# Swapping nanobody side chains against a DUF4177 protein

The target is a DUF4177 domain-containing protein from Roseobacteraceae.

Target sequence: MKMFEHEVLTFDVGSRKGAAEMENTLREWGAMGWEVVSAVPHNAKPQGFLVFMKRETIKGHDASEEAA

Starting nanobody, numbered sequentially along its chain: EVQLVESGGGLVQPGGSLRLSCAASGFTFSTILNAWFRQAPGKEREGVSGISGDGSSTYYADSVKGRFTISSDNAKNTVYLQMNSLRPEDTAVYYCARYVLPSSSGGSPYLYRYWGKGTLVTVSS

A model of the two together, with the target as the first chain:
């Protein structure tokens, strides 16, 4: 059975700098095995987004059912 | 103000060991991910290992599994990377990164990311 961890990240994309920070962060999290599930508008900032991330349970170790 | 200070890098022979530390100061927000990245000359920076803020989850790049161990001591605000069985291909500048969400307060809800300056690890016979 596949299991996932989730995190919700918040970005301000109202500027070119902010958009670049989001892109860099997503790339970095991708290197750690996280992928984007969805993005939705943030109600606290006019150009903010909530980005829902998931990562499959670590391998090797993978699957609580994989013992050896 | 949050600062990340790496230490423990150096020159080591193949098969040797090093322990890297990443000490954080000014930590006032919830850390959600601590990570180690590395970058060898002429190559893209790559992820090495990560540990969740509460220490419950760890991640390792395939190239380091079984040789490197990430851990954290939240009382000391420090993350460690124990590197064993080092190989020449592990030669790189190692960076720690920390991702912090201050959204538990009503102020700025945005993700902050902090990087150390990097520490050089050279594995040479």
């Amino acid at each position: 059975m596949k299991m996932f961890e989730h995190e919700v990240l918040t970005f301000d994309v109202g500027s070119r700098k902010g958009a670049a920070e989001m892109e860099n962060t997503l790339r970095e999290w991708g290197a750690m095995g996280w992928e984007v599930v969805s993005a939705v508008p943030h109600n606290a900032k006019p150009q903010g987004f909530l980005v829902f991330m998931k990562r499959e349970t670590i391998k090797g170790h993978d699957a609580s059912e994989e013992a050896a | 103000e949050v600062q990340l200070v790496e230490s423990g890098g150096g020159l080591v022979q193949p098969g040797g060991s090093l322990r890297l530390s990443c000490a954080a100061s000014g930590f006032t927000f919830s850390t959600i991910l601590n990570a180690w990245f590395r970058q060898a000359p002429g190559k893209e920076r790559e992820g090495v290992s990560g540990i969740s803020g509460d220490g419950s989850s760890t991640y390792y790049a395939d190239s380091v599994k079984g040789r490197f161990t990430i851990s954290s001591d939240n009382a000391k605000n420090t993350v460690y990377l124990q590197m064993n069985s080092l190989r020449p291909e592990d030669t790189a500048v190692y960076y720690c990164a920390r991702y912090v969400l201050p959204s538990s307060s009503g102020g700025s809800p945005y993700l902050y990311r902090y990087w150390g300056k990097g520490t050089l690890v050279t594995v040479s016979s």

None of these binders has been made or tested, so every structure and binding effect is a prediction.

## CDR3 and its neighbours

Q: The binder's Ile32 touches target Trp29, while its Tyr99 lies against Thr25, Glu28 and Trp29 and hydrogen-bonds to Glu28. What's the likely effect of Ile32Met/Tyr99Trp?

A: Likely a gain in binding, so this becomes the incumbent, the best design so far. Binder Met32 additionally reaches target Glu7 and Leu9. Trp99 gives up the hydrogen bond, but its broader ring may cover the same helix face better.

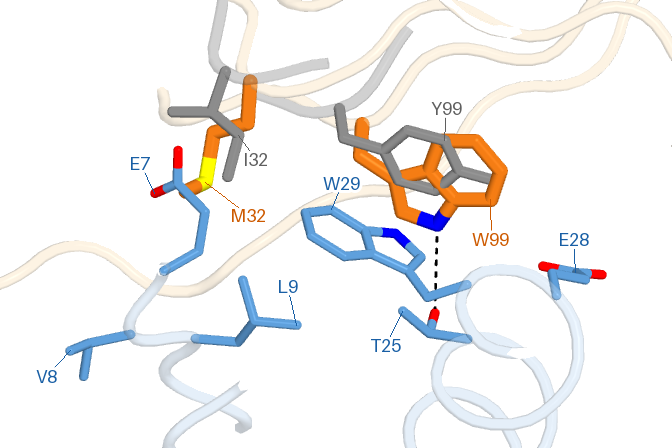
Ile32Met/Tyr99Trp near target Glu7, Leu9, Thr25, Glu28 and Trp29, with old side chains gray, new ones orange and target residues blue. In every panel, a dashed line is a polar contact in that particular model; some don't hold up in repeat predictions, and the text doesn't count them.

Q: Binder Ser52, Leu101 and Tyr112 have no lasting target contacts. Does Ser52Asn/Leu101Tyr/Tyr112Lys undermine the incumbent?

A: No, it is predicted to build on it, and all three swaps stay. Asn52 hydrogen-bonds to target Glu5, and Tyr101 to the backbone of Val8 and Thr10, while Lys112 stays unengaged. The added polar anchors plausibly explain the gain.

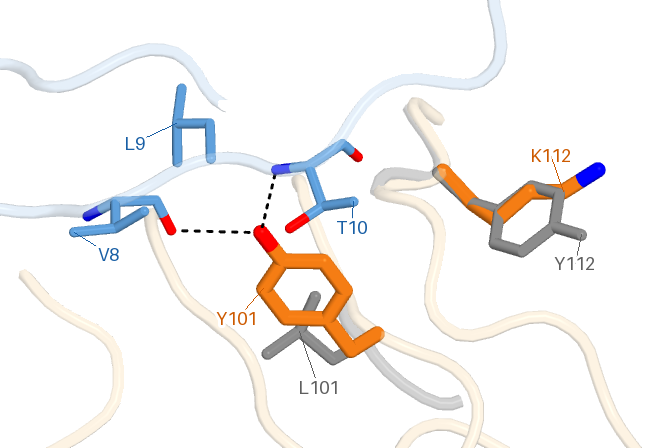
Leu101Tyr/Tyr112Lys, shown with target Val8, Leu9 and Thr10.

Q: Neither Ser30 nor Ser108 of the binder steadily touches the target. Does Ser30Ile/Ser108Ile make a better or a worse binder?

A: A better one in the model, and it takes over. Ile30 remains out of contact, but Ile108 rests against target His42 and Lys45, probably giving CDR3 a nonpolar hold on that loop.

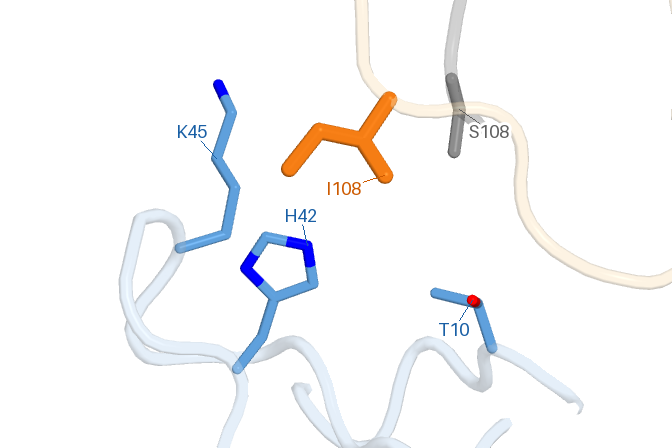
Ser108Ile beside target Thr10, His42 and Lys45.

Q: Binder Leu33 sits on target Trp29 and Met32, and Ile108 on His42 and Lys45. Does Leu33Tyr/Ile108His cost us anything?

A: Yes, predicted binding is lost, so the incumbent stays. Tyr33 adds contact with target Trp34 and a hydrogen bond to Arg55, but His108 lets go of the loop, which may outweigh those additions.

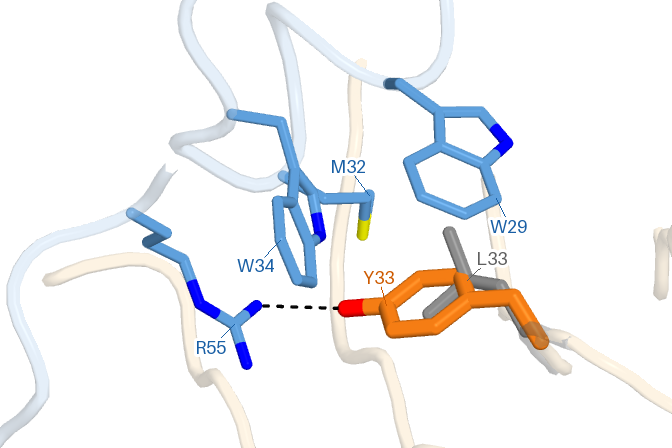
Leu33Tyr among target Trp29, Met32, Trp34 and Arg55.

Q: Binder Ile108 touches target His42 and Lys45, and Arg113 forms salt bridges with Glu21 and Glu28. Does Ile108Trp/Arg113His impair binding?

A: Yes, modelled binding is impaired. Trp108 engages more of the loop, adding Ala44 and a backbone hydrogen bond to Lys45, but His113 merely touches Glu21. Shorter and mostly neutral, histidine probably cannot replace arginine between the target's glutamates.

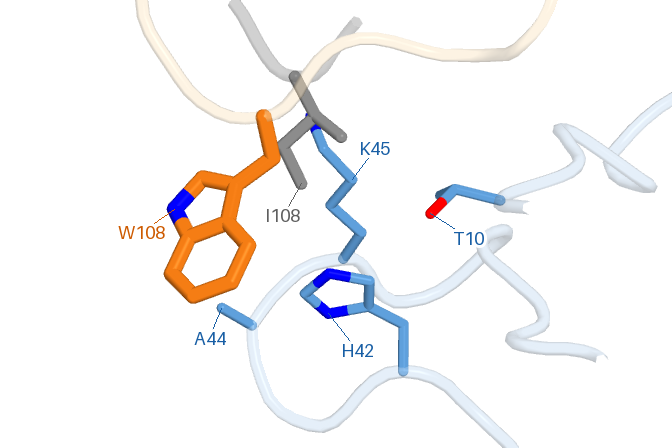
Ile108Trp beside target His42, Ala44 and Lys45.

Q: Binder Tyr101 bonds to the target's Val8 and Thr10 backbone, Tyr110 covers Thr10 through Asp12, and Leu111 touches Leu9 and Phe11 while pairing backbones with Thr10. What's the likely effect of Tyr101Pro/Tyr110Trp/Leu111Phe?

A: Likely a large loss in binding. Pro101 disengages and Trp110 leaves target Phe11. Phe111 reaches target Thr25 but loses the backbone pairing, and binder Trp99 comes away from Thr25. CDR3 seems to sit differently along the strand.

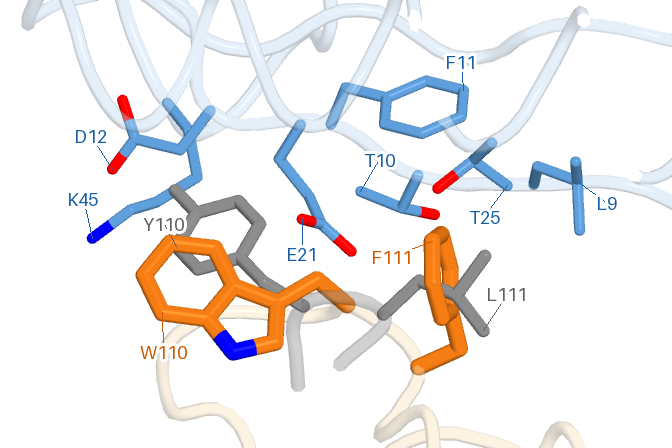
Tyr110Trp/Leu111Phe along target Leu9 through Asp12, with Glu21 and Thr25.

## Around the target's helix

Q: Binder Leu33 meets target Trp29 and Met32, and Tyr101 bonds to the Val8 and Thr10 backbone. Does Leu33Thr/Tyr101Phe undermine the incumbent?

A: Yes, severely, by prediction. Thr33 keeps both neighbours, but Phe101 has no steady contact, and binder Trp99 loses a hydrogen bond to target Thr25. Phenylalanine lacks tyrosine's hydroxyl, suggesting that the ring alone cannot hold the strand.

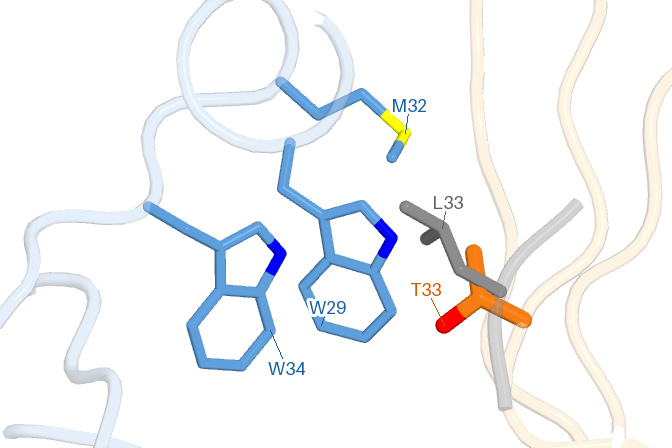
Leu33Thr near target Trp29, Met32 and Trp34.

Q: Binder Leu33 touches target Trp29 and Met32, while Tyr59 lies across Ala31 through Gly33 and bonds to Ala31's backbone. Does Leu33Ser/Tyr59Trp give a better or a worse binder?

A: A worse one, computationally. Trp59 reaches target Arg55 and bonds to the Met32 backbone instead. Ser33 retains only Trp29, and binder Asn52 loses its bond to Glu5. Serine may be too small for this nonpolar patch.

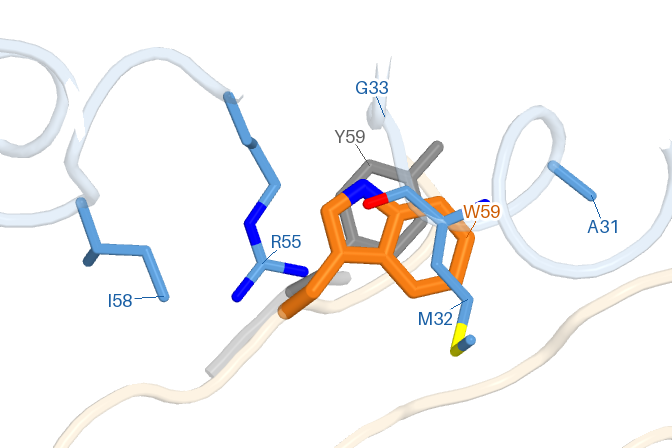
Tyr59Trp near target Ala31, Met32, Gly33 and Arg55.

Q: Binder Ser57 hydrogen-bonds to target Glu5 and Arg55, and Ile108 rests on His42 and Lys45. Does Ser57Val/Ile108His cost us anything?

A: Yes, binding is expected to fall. Val57 touches Glu5 but has no hydroxyl to bond with, His108 again leaves the loop, and binder Tyr59 slips off target Ala31. Either swap could be responsible.

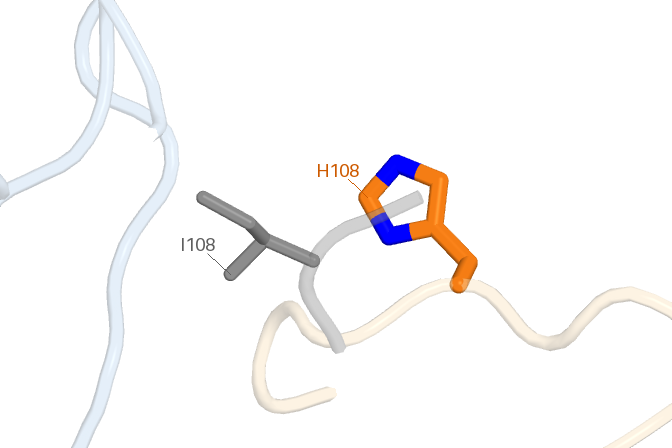
Ile108His, with the old binder laid onto the new pose and no target residue near enough to draw.

Q: Binder Trp99 covers target Thr25, Glu28 and Trp29 and bonds to Thr25, while Tyr101 holds the Val8 and Thr10 backbone. Does Trp99Tyr/Tyr101Leu impair binding?

A: Yes, this return to the starting residues impairs predicted binding. Tyr99 hydrogen-bonds to Glu28 rather than Thr25, and Leu101, with no polar group to offer the strand, makes no lasting contact.

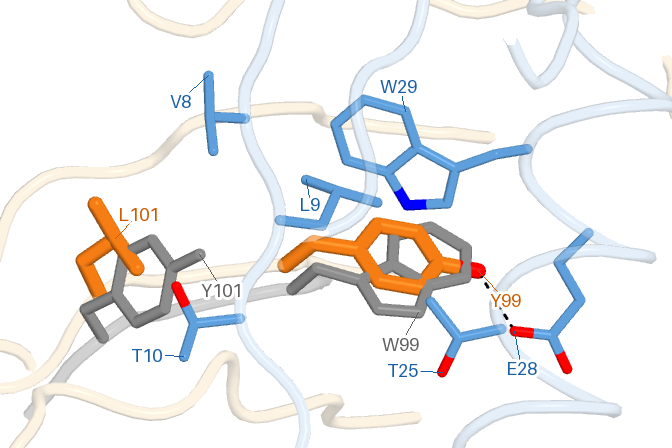
Trp99Tyr/Tyr101Leu with target Val8 through Thr10, Thr25, Glu28 and Trp29.

Q: The binder's Met32 touches target Trp29, and its Trp99 spans Thr25, Glu28 and Trp29. What's the likely effect of Met32Tyr/Trp99Tyr?

A: Likely a large loss. Tyr32 adds target Glu7, Tyr99 again trades the Thr25 bond for Glu28, and binder Phe37 leaves Ala31. These modest changes do not explain so steep a drop.

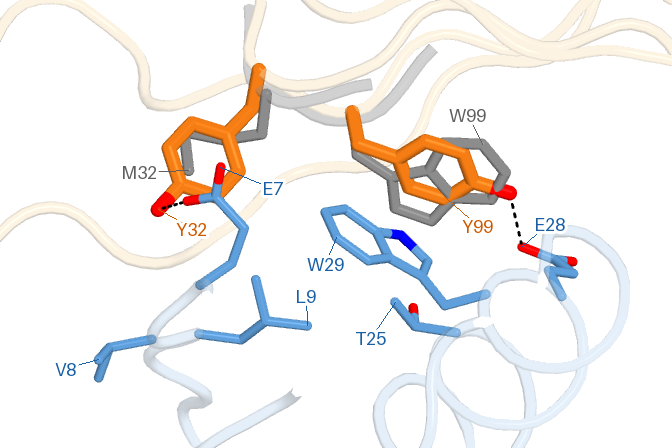
Met32Tyr/Trp99Tyr near target Glu7, Thr25, Glu28 and Trp29.

## The Glu5 patch and the strands

Q: Binder Tyr59 lies on target Ala31 through Gly33, bonded to Ala31's backbone, and Tyr110 covers Thr10 through Asp12. Does Tyr59Arg/Tyr110Ser undermine the incumbent?

A: No, it is predicted to build on it and becomes the new incumbent. Arg59 forms a salt bridge with target Glu5, bonds to the Glu56 backbone and touches Ile58 and Arg55. That pairing with Glu5 probably offsets Arg55's like charge. Ser110 keeps Phe11 and Asp12, while binder Ile108 shifts from His42 to Ala44 and gains a backbone hydrogen bond to Lys45.

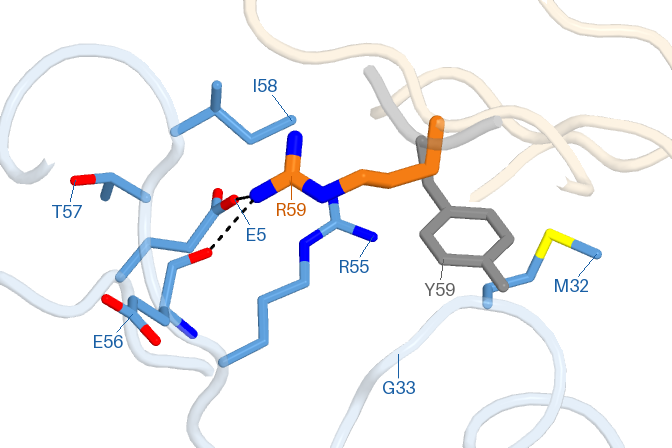
Tyr59Arg among target Glu5, Arg55, Glu56 and Ile58.

Q: Binder Ser110 touches target Phe11 and Asp12, and Leu111 meets Leu9 and Phe11 while pairing backbones with Thr10. Does Ser110Asn/Leu111Trp make a better or a worse binder?

A: A far worse one in the model. Both new residues hydrogen-bond to target Thr10, and Trp111 extends to Glu21 and Thr25, but the backbone pairing disappears. So do binder Trp99's bond to Thr25 and Arg59's salt bridge. Like phenylalanine earlier, a bulky ring at 111 may crowd the helix.

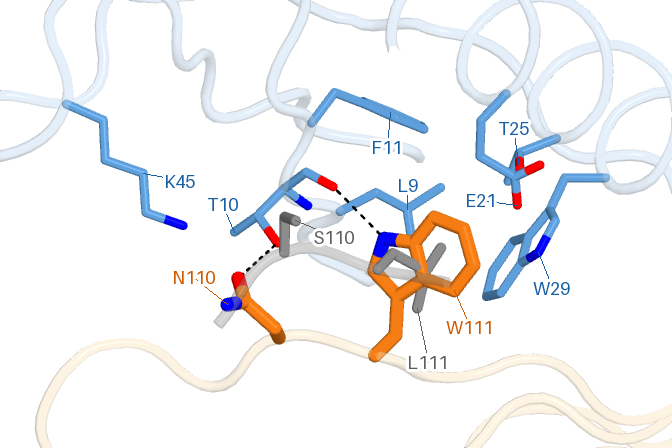
Ser110Asn/Leu111Trp by target Leu9, Thr10, Phe11, Glu21 and Thr25.

Q: Binder Leu33 rests on target Trp29 and Met32, and Ser57 bonds to Glu5 and Arg55. Does Leu33Val/Ser57Ile cost us anything?

A: Yes, much predicted binding is lost. Val33 keeps only Trp29, Ile57 just grazes Glu5, and the binder shifts, with its Ala35 leaving target Met32. Shortening one side chain while stripping the other's hydroxyl probably unseats it.

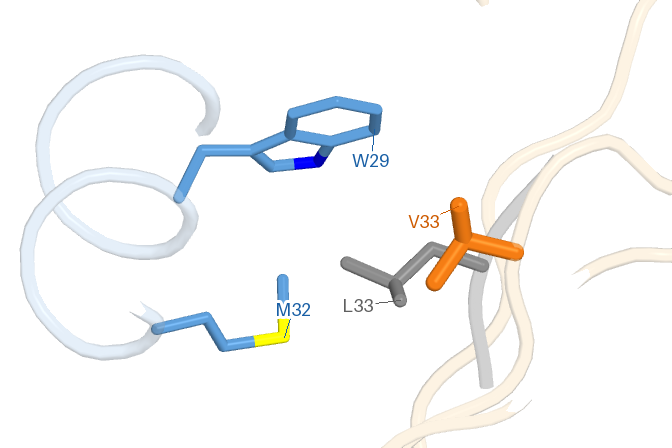
Leu33Val beside target Trp29 and Met32.

Q: Binder Arg59 pairs with target Glu5, and Trp99 covers Thr25, Glu28 and Trp29. Does Arg59Gln/Trp99Met impair binding?

A: Yes, predicted binding is badly impaired. The binder cannot be placed reliably, so its new contacts are unknown. Removing both a charge and a broad ring may leave too little to anchor it.

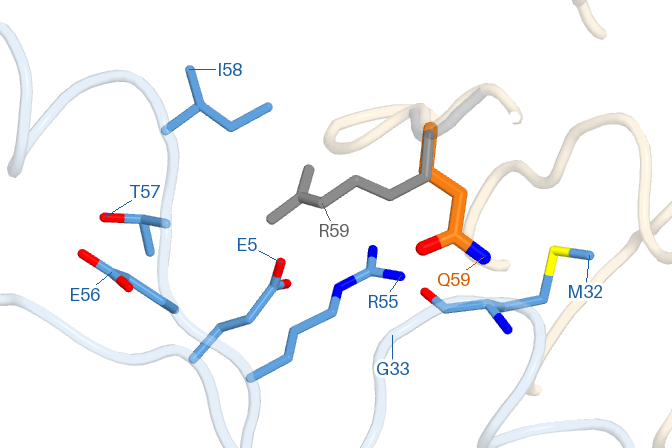
Arg59Gln laid onto the earlier design's pose, near target Glu5, Arg55 and Glu56.

Q: Binder Arg59 pairs with target Glu5, and Ile108 holds Ala44 and Lys45. What's the likely effect of Arg59Leu/Ile108Arg?

A: Likely a large loss, again without a trustworthy pose. Leucine cannot form the salt bridge, and Arg108 might be repelled by target Lys45, though both explanations are inferences.

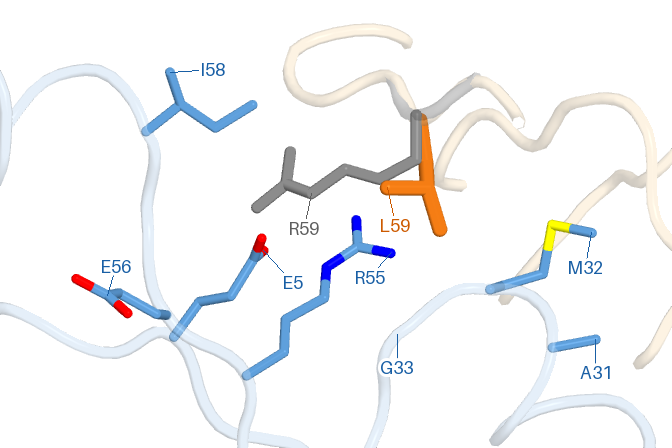
Arg59Leu laid onto the earlier design's pose, near target Glu5, Arg55 and Ile58.

## What the target wants

The best design is the incumbent from the Tyr59Arg/Tyr110Ser step, which also carries the swaps of the first three steps. It is predicted to bind far better than the start, with a confidently modelled interface.

Final sequence: EVQLVESGGGLVQPGGSLRLSCAASGFTFITMLNAWFRQAPGKEREGVSGINGDGSSTRYADSVKGRFTISSDNAKNTVYLQMNSLRPEDTAVYYCARWVYPSSSGGIPSLKRYWGKGTLVTVSS

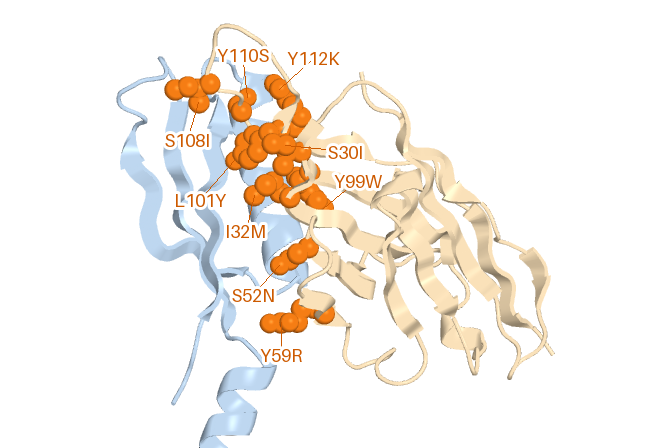
The final complex, with the target pale blue, the binder pale orange and side chains that differ from the start as orange spheres.

Every step combines swaps, so no single swap has proven credit. Still, the predictions favor nonpolar cover for the target's helix around Trp29 and Met32, supplied by binder Met32, Leu33, Phe37 and Trp99. They favor polar partners for its charges: binder Asn52, Ser57 and Arg59 at Glu5, and Arg113 at Glu21 and Glu28. Along the target's strand, they favor Tyr101's hydroxyl and Leu111's backbone pairing with Thr10, with Ile108 against the Lys45 loop and a small serine sufficing at 110.

The predictions argue against replacing binder Leu33 or Trp99, putting nonpolar side chains at 57, histidine at 108 or aromatic rings at 111, and giving up the hydroxyl at 101 or the arginines at 59 and 113.